Researcher: How does a small helical binder grip a site that mixes charged lysines, nonpolar side chains and backbone groups able to hydrogen-bond? The target is inorganic pyrophosphatase from Chlorobiaceae, and the binder has 63 residues.

Target sequence: MNFNPWHHVEIGKEQPHIVNAIIEISKGSKTKYELDKKTGMLKLDRVLFSSVFYPANYGFIPKTLGDDHDPLDIVVLSQCAIVPMCMVRARVVGVMRMIDHGEGDDKIIAVAEDDMSMSNIHNVDEISVHFNSELKHFFEEYKALEQKTVLVEDFQDADTAKEIVTRSIRNYQKTFGVAEEIRPVPVID

Starting binder: QSELVEIYAKLDPDTLELAIEALAENGGNEEKWAALEQVLREKGYERLARLAEEKREEWRRRQ

Co-folded model of the target and the binder:
């Protein structure tokens, strides 16, 4: 198997509290990139039809399998745009739950651990109301011109988000991993 | 039907192929192989079903 960040990047030893996130889409982008699961490269999925831009950095948590059977999605708050394929230590602070095509689609809300401007945020209710509204609006509208309806529910707290992360790790291990605990993969220098 | 069958049944073909490779390398056991092969045959993924049979046999020889 060629290198694939979904399978070959460790989630981090402080999971589910702090996880490694792989950025796919930078804050402020109109270009929807996504990991190509087979090649491990970023693939251009589309340029957004709507007049909206990603309000935060967006990507996935490696070695997870979400309820939608893809890597678990994560929104990573930072004062800066973070380049695609960058690995970021992300502190889990909440979850945005949404219904997309009749299926649940959870997006973990996190802050960049190594961005000091985020150091006082430990739960989603400590994020500004304006930003939470902007994020909710973005996900409700970004498919509007594609004639698709997305329903975004209220955000849920860090404890709920961590339970979802833990479940997604377990589902990944059942599907791909050895049946027991995560073990370090030997590092080749 | 087992929880593994339910998980595999919802995966796309590219993800199922990655699961075959993962089980062949170090993730395999007889329960996972059986569930994976069941899903591949039920979905009609004949190429992947044959690949899984081949990889399962190779995996058994290394055990």
């Amino acid at each position: 198997m060629n290198f694939n960040p979904w399978h070959h990047v460790e989630i981090g030893k402080e999971q589910p509290h702090i996880v490694n996130a792989i950025i796919e889409i930078s804050k402020g982008s109109k270009t929807k990139y996504e990991l190509d699961k087979k090649t491990g490269m970023l693939k251009l999925d589309r340029v957004l039809f709507s007049s909206v831009f990603y309000p935060a950095n967006y990507g996935f948590i490696p070695k997870t399998l979400g309820d939608d059977h893809d890597p678990l999605d994560i929104v990573v708050l930072s004062q800066c745009a973070i380049v695609p394929m960058c690995m970021v230590r992300a502190r889990v602070v909440g979850v945005m739950r949404m219904i997309d095509h009749g299926e649940g689609d959870d997006k973990i809300i996190a802050v960049a651990e190594d961005d000091m401007s985020m150091s006082n945020i430990h739960n989603v209710d400590e994020i500004s109301v304006h930003f939470n509204s902007e994020l909710k609006h973005f996900f409700e509208e970004y498919k509007a011109l594609e004639q698709k309806t997305v329903l975004v529910e209220d955000f849920q707290d860090a404890d709920t988000a961590k339970e979802i992360v833990t479940r997604s790790i377990r589902n990944y291990q059942k599907t791909f991993g050895v049946a027991e605990e995560i073990r370090p993969v030997p590092v080749i220098d | 039907q087992s929880e593994l069958v339910e998980i595999y049944a919802k995966l796309d073909p590219d993800t199922l192929e990655l699961a075959i490779e993962a089980l062949a390398e170090n993730g395999g056991n007889e329960e996972k192989w059986a569930a994976l092969e069941q899903v591949l045959r039920e979905k009609g993924y004949e190429r992947l079903a044959r690949l899984a049979e081949e990889k399962r046999e190779e995996w058994r020889r290394r055990q």

Modeller: Every structure here is computed, and every effect on binding is a judgement of the predicted interface rather than a measurement. All changes are in the binder, and each mutant is built on and compared with the current lead, initially the starting design.

Researcher: Does N29Y+K32F lose or gain affinity?

Modeller: It loses predicted affinity and is set aside. Loop residue N29 has no steady target contact, while K32, in helix 3, hydrogen-bonds to the backbone of target Q173 and rests against target K174. Phenylalanine's side chain cannot make that bond, a plausible cost, but the mutant's pose is uncertain and neither change is isolated.

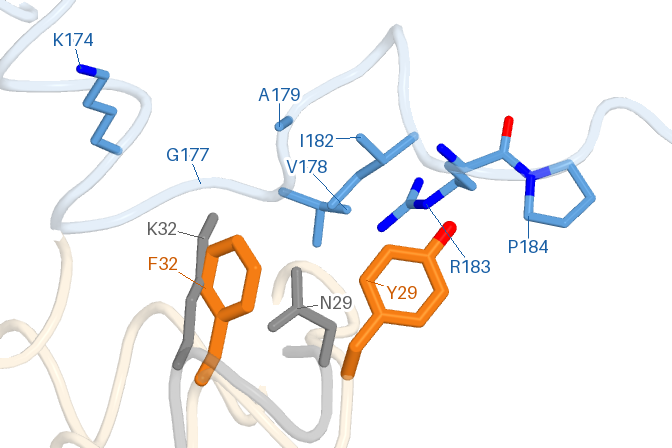
N29Y+K32F near target K174, G177 and V178, with old side chains gray, new ones orange and target residues blue. Throughout, dashed lines are the polar contacts of just the one model drawn; the text goes by what most predictions agree on, which may be fewer bonds.

Researcher: In which direction does E3Q+T15L push binding?

Modeller: Downward, by prediction, so the lead stands. E3, in helix 1, forms a salt bridge with target K174, and T15, in helix 2, hydrogen-bonds to target K37. Removing the charge or the hydroxyl could hurt, though no reliable pose shows which.

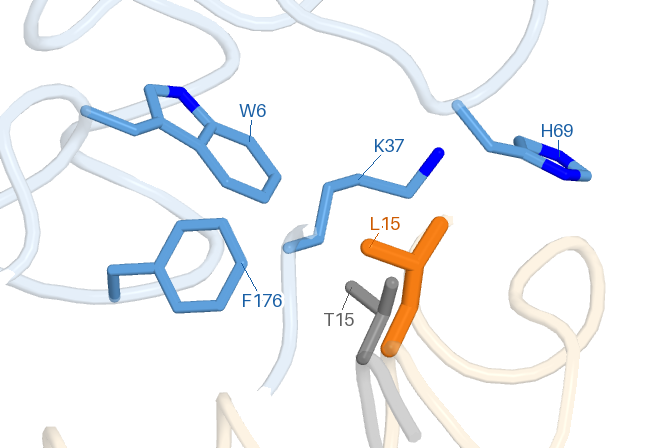
T15L with target W6, K37, H69 and F176.

Researcher: Is A19P good or bad news for binding?

Modeller: Bad news: modelled binding suffers, and alanine stays. A19, in helix 2, sits against the ring of target F176. Proline lacks the backbone NH that a helix uses and may distort this segment, but its placement is unresolved.

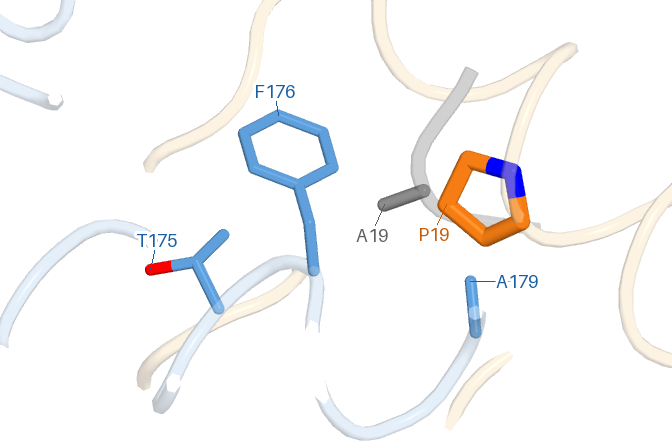
A19P with target T175, F176 and A179.

Researcher: Is W59Y expected to keep, gain or lose binding?

Modeller: It is expected to keep it, leaving the lead unchanged. Neither aromatic side chain at this helix 4 position touches the target consistently.

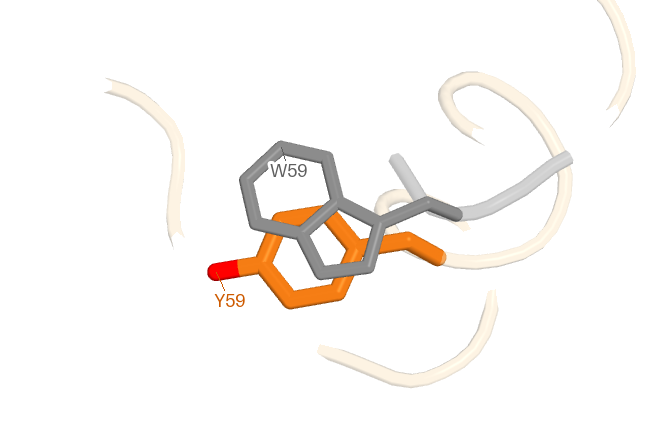
W59Y, with no target residue near enough to draw.

Researcher: Does E3D+K10Q lose or gain affinity against the current lead?

Modeller: Neither, as computed, so it is not adopted. Aspartate retains the charge that E3 offers target K174, while glutamine could lie against target H69 as K10 does from helix 1. That may explain the tolerance, although the new contacts are uncertain.

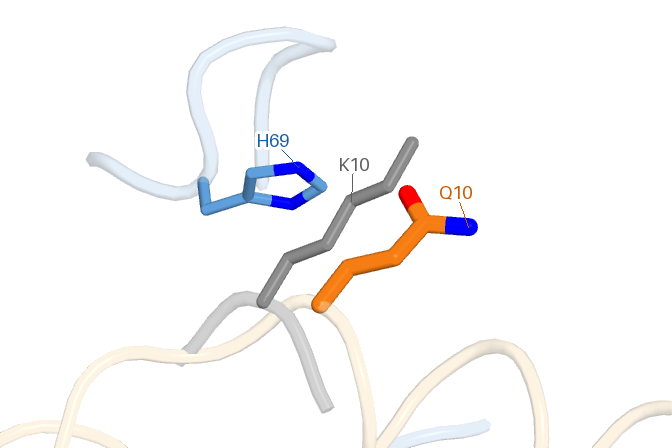
K10Q with target H69.

Researcher: Which way does D14Y move binding?

Modeller: Downward in the prediction, so it is dropped. D14, in helix 2, only grazes target K38, and tyrosine cannot be placed reliably. These contacts do not explain the loss.

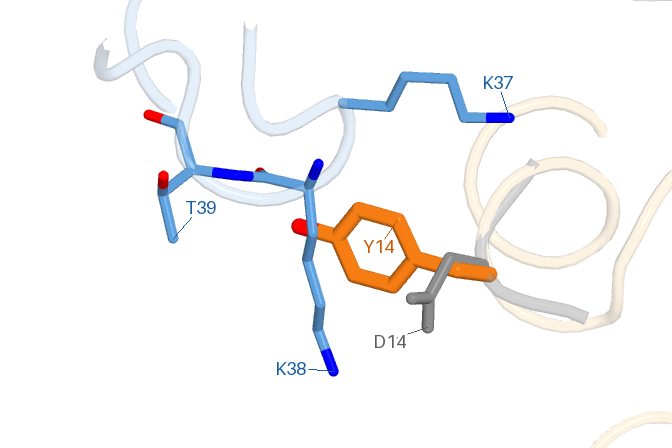
D14Y laid onto the earlier design's pose, with target K37, K38 and T39.

Researcher: What is the news for binding with K10E+E17L?

Modeller: Predicted binding suffers, and the lead holds. Binder K10 lies against target H69, and E17, in helix 2, brushes target K38. One change reverses a charge and the other removes one, but without a dependable pose their effects remain unexplained.

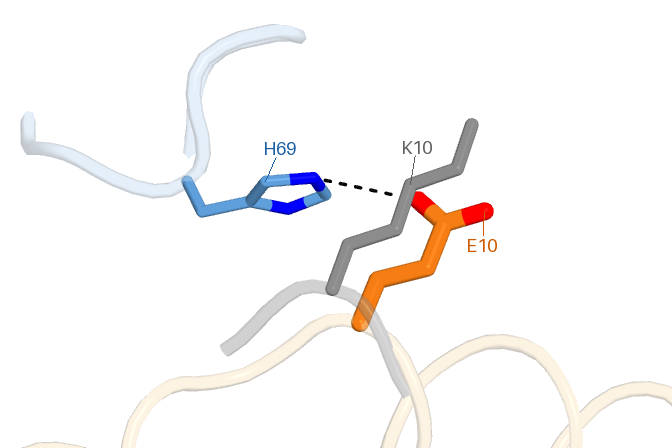
K10E with target H69.

Researcher: Should A19Q+A22F keep, gain or lose binding?

Modeller: It is expected to lose binding, so neither change stays. Both alanines face target F176 from helix 2. A polar amide may suit that ring poorly, or phenylalanine may crowd it; the mutant's arrangement is too uncertain to say.

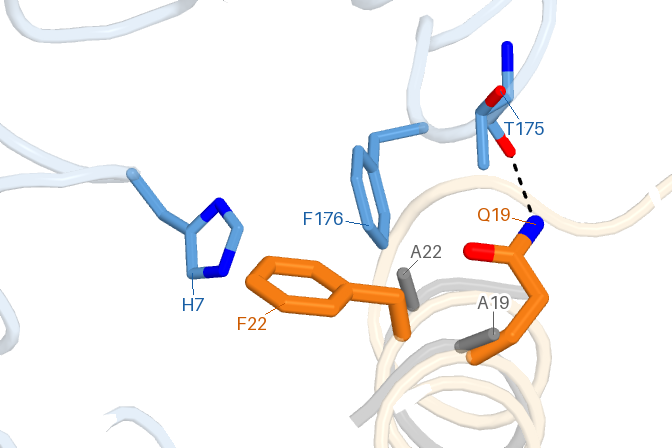
A19Q+A22F with target H7, T175 and F176.

Researcher: Does A19L lose or gain affinity?

Modeller: Neither gain nor loss is predicted, and alanine remains. A larger nonpolar side chain seems tolerable where A19 meets target F176, though leucine's own contacts are unresolved.

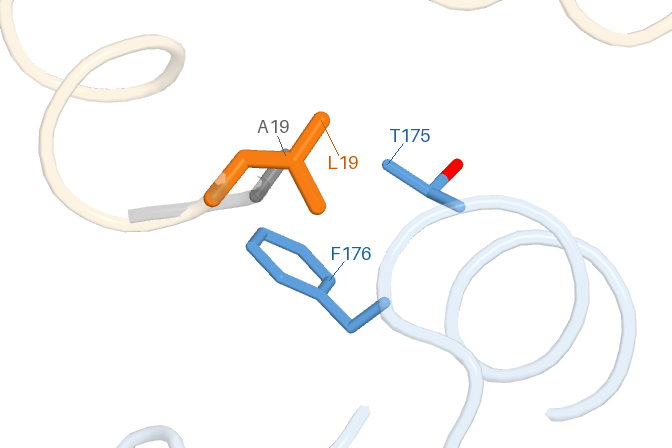
A19L with target T175 and F176.

Researcher: In which direction does A22L push binding?

Modeller: Upward, by prediction, making this mutant the current lead. Alanine reaches only target F176, whereas leucine also meets target M1 and H7. Its longer, branched side chain probably buries nonpolar surface that a methyl group leaves open.

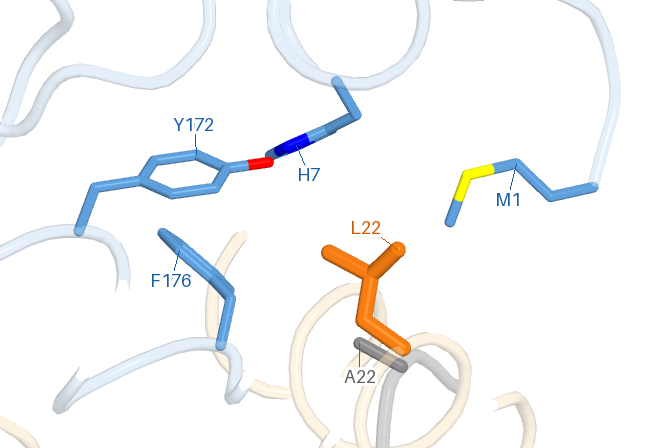
A22L with target M1, H7, Y172 and F176.

Researcher: Is A19W good or bad news for binding?

Modeller: Very bad news: modelled binding falls sharply, and the change is discarded. Alanine's contact with target F176 gives way to an uncertain pose. Since leucine is tolerated here in the starting design, the bulkier, rigid indole may be too much, perhaps especially beside the binder's new L22.

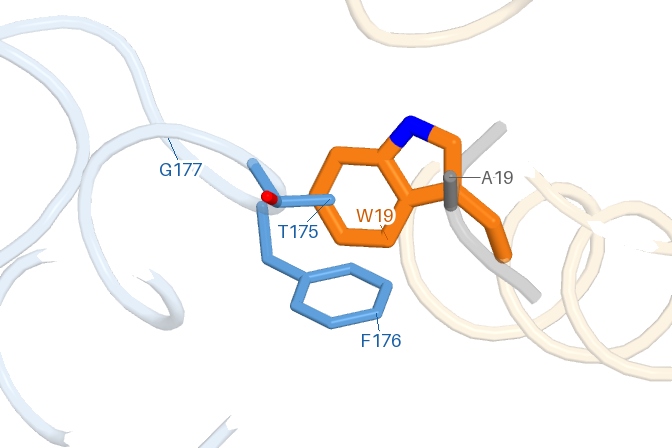
A19W with target T175, F176 and G177.

Researcher: Is K32R expected to keep, gain or lose binding?

Modeller: It is expected to gain, and joins A22L in the current lead. Lysine hydrogen-bonds to the backbone of target Q173; arginine bonds to the backbone of both Q173 and K174. Its broad guanidinium group plausibly bridges neighbouring carbonyls. Elsewhere, binder T15 comes to rest against target W6.

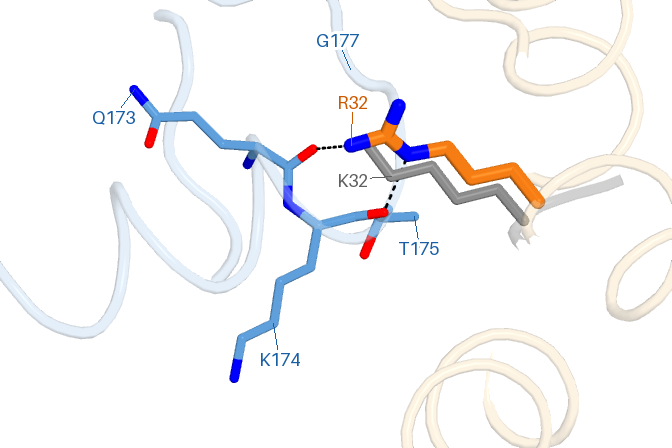
K32R with target Q173, K174, T175 and G177.

Researcher: Does K10G lose or gain affinity against the current lead?

Modeller: It loses a great deal of predicted affinity, so lysine stays. K10 lies against target H69, which glycine scarcely reaches, and glycine may also loosen helix 1. Binder N26 gains contact with target A179, and binder D12 is no longer near the like-charged target D70, but these apparently do not compensate.

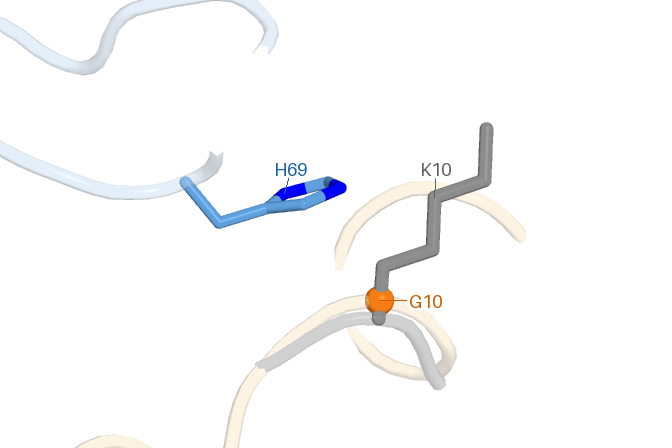
K10G with target H69.

Researcher: Which way does L11F+R32N move binding?

Modeller: Upward, as computed, and both changes enter the current lead. In the loop after helix 1, phenylalanine keeps leucine's contacts with target L65 and H69 and adds T175 and F176, so its ring spans separate stretches of the target chain. Binder N32 keeps the backbone hydrogen bond to target K174 but gives up that to Q173.

Elsewhere, binder N26 gains a hydrogen bond to the backbone of target F176. Binder E3 and I7 stop pressing against target K174, and binder D12 loses its salt bridge with target K37. The wider aromatic contact may outweigh those losses, but neither change can be credited alone.

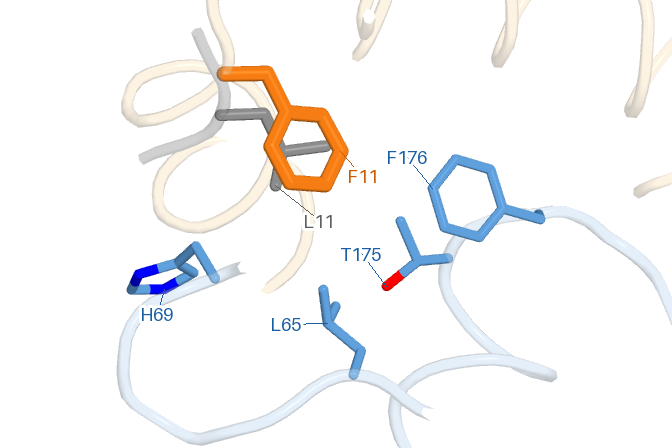
L11F with target L65, H69, T175 and F176.

Researcher: What is the news for binding with K10S+L23V?

Modeller: Good news: predicted binding rises, and both changes are kept. Serine stays against target H69 and adds a hydrogen bond to it, using a hydroxyl that glycine lacks. Valine, in helix 2, preserves leucine's contact with target F176.

Binder I7 now meets target L65 and H69, while binder F11 leaves H69, and binder G28 forms a backbone-to-backbone hydrogen bond with target G177. The smaller side chains may let the binder settle differently, although their separate contributions are unknown.

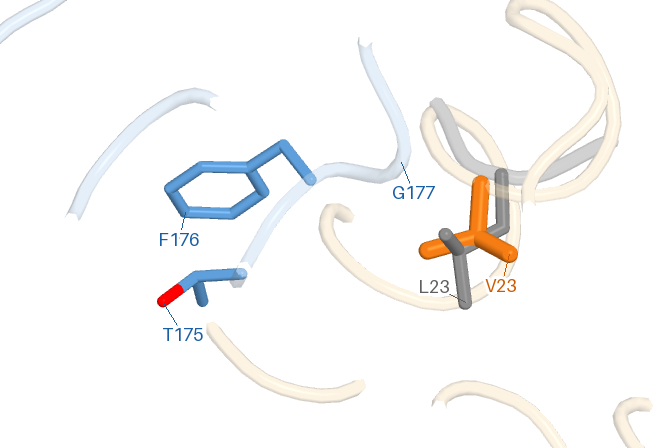
L23V with target T175, F176 and G177.

Researcher: Which design comes out best overall?

Modeller: That latest mutant, which differs from the start by K10S+L11F+A22L+L23V+K32N. It is predicted to bind far better than the starting design, and its interface is modelled with confidence.

Final binder: QSELVEIYASFDPDTLELAIELVAENGGNEENWAALEQVLREKGYERLARLAEEKREEWRRRQ

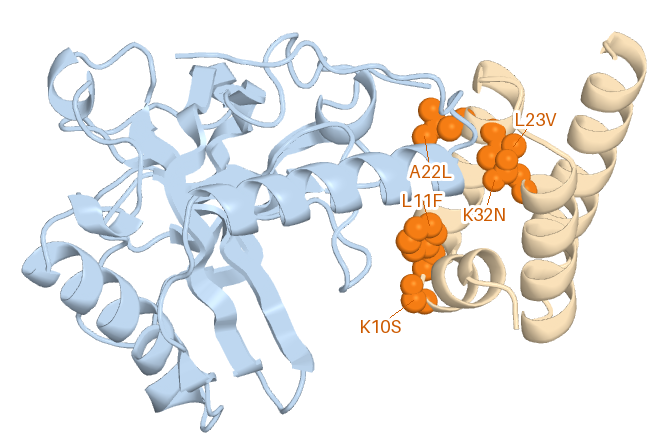
The whole final complex, with the target pale blue, the binder pale orange and side chains that differ from the start as orange spheres.

Researcher: What does this target want from a binder?

Modeller: The predictions favor a nonpolar cluster around target F176, formed by binder F11, A19, L22 and V23. Leucine at 22, which also reaches target M1 and H7, has the support of an isolated change. The aromatic ring at 11 and valine at 23 are supported only as parts of pairs, and alanine suffices at 19.

Around that cluster, the favored design hydrogen-bonds to the target's backbone, with binder N32, Y8, N26 and G28 engaging target K174, T175, F176 and G177, respectively. Binder position 10 suits a side chain that stays against target H69, as serine does, with binder I7 alongside. The acidic binder residues E3 and D14 pair with target K174 and K38.

The predictions argue against proline or tryptophan at binder position 19, glycine at 10 and tyrosine at 14. More tentatively, because the evidence comes from paired changes, they discourage a negative charge at 10 and nonpolar replacements for the polar side chains at 15 and 32.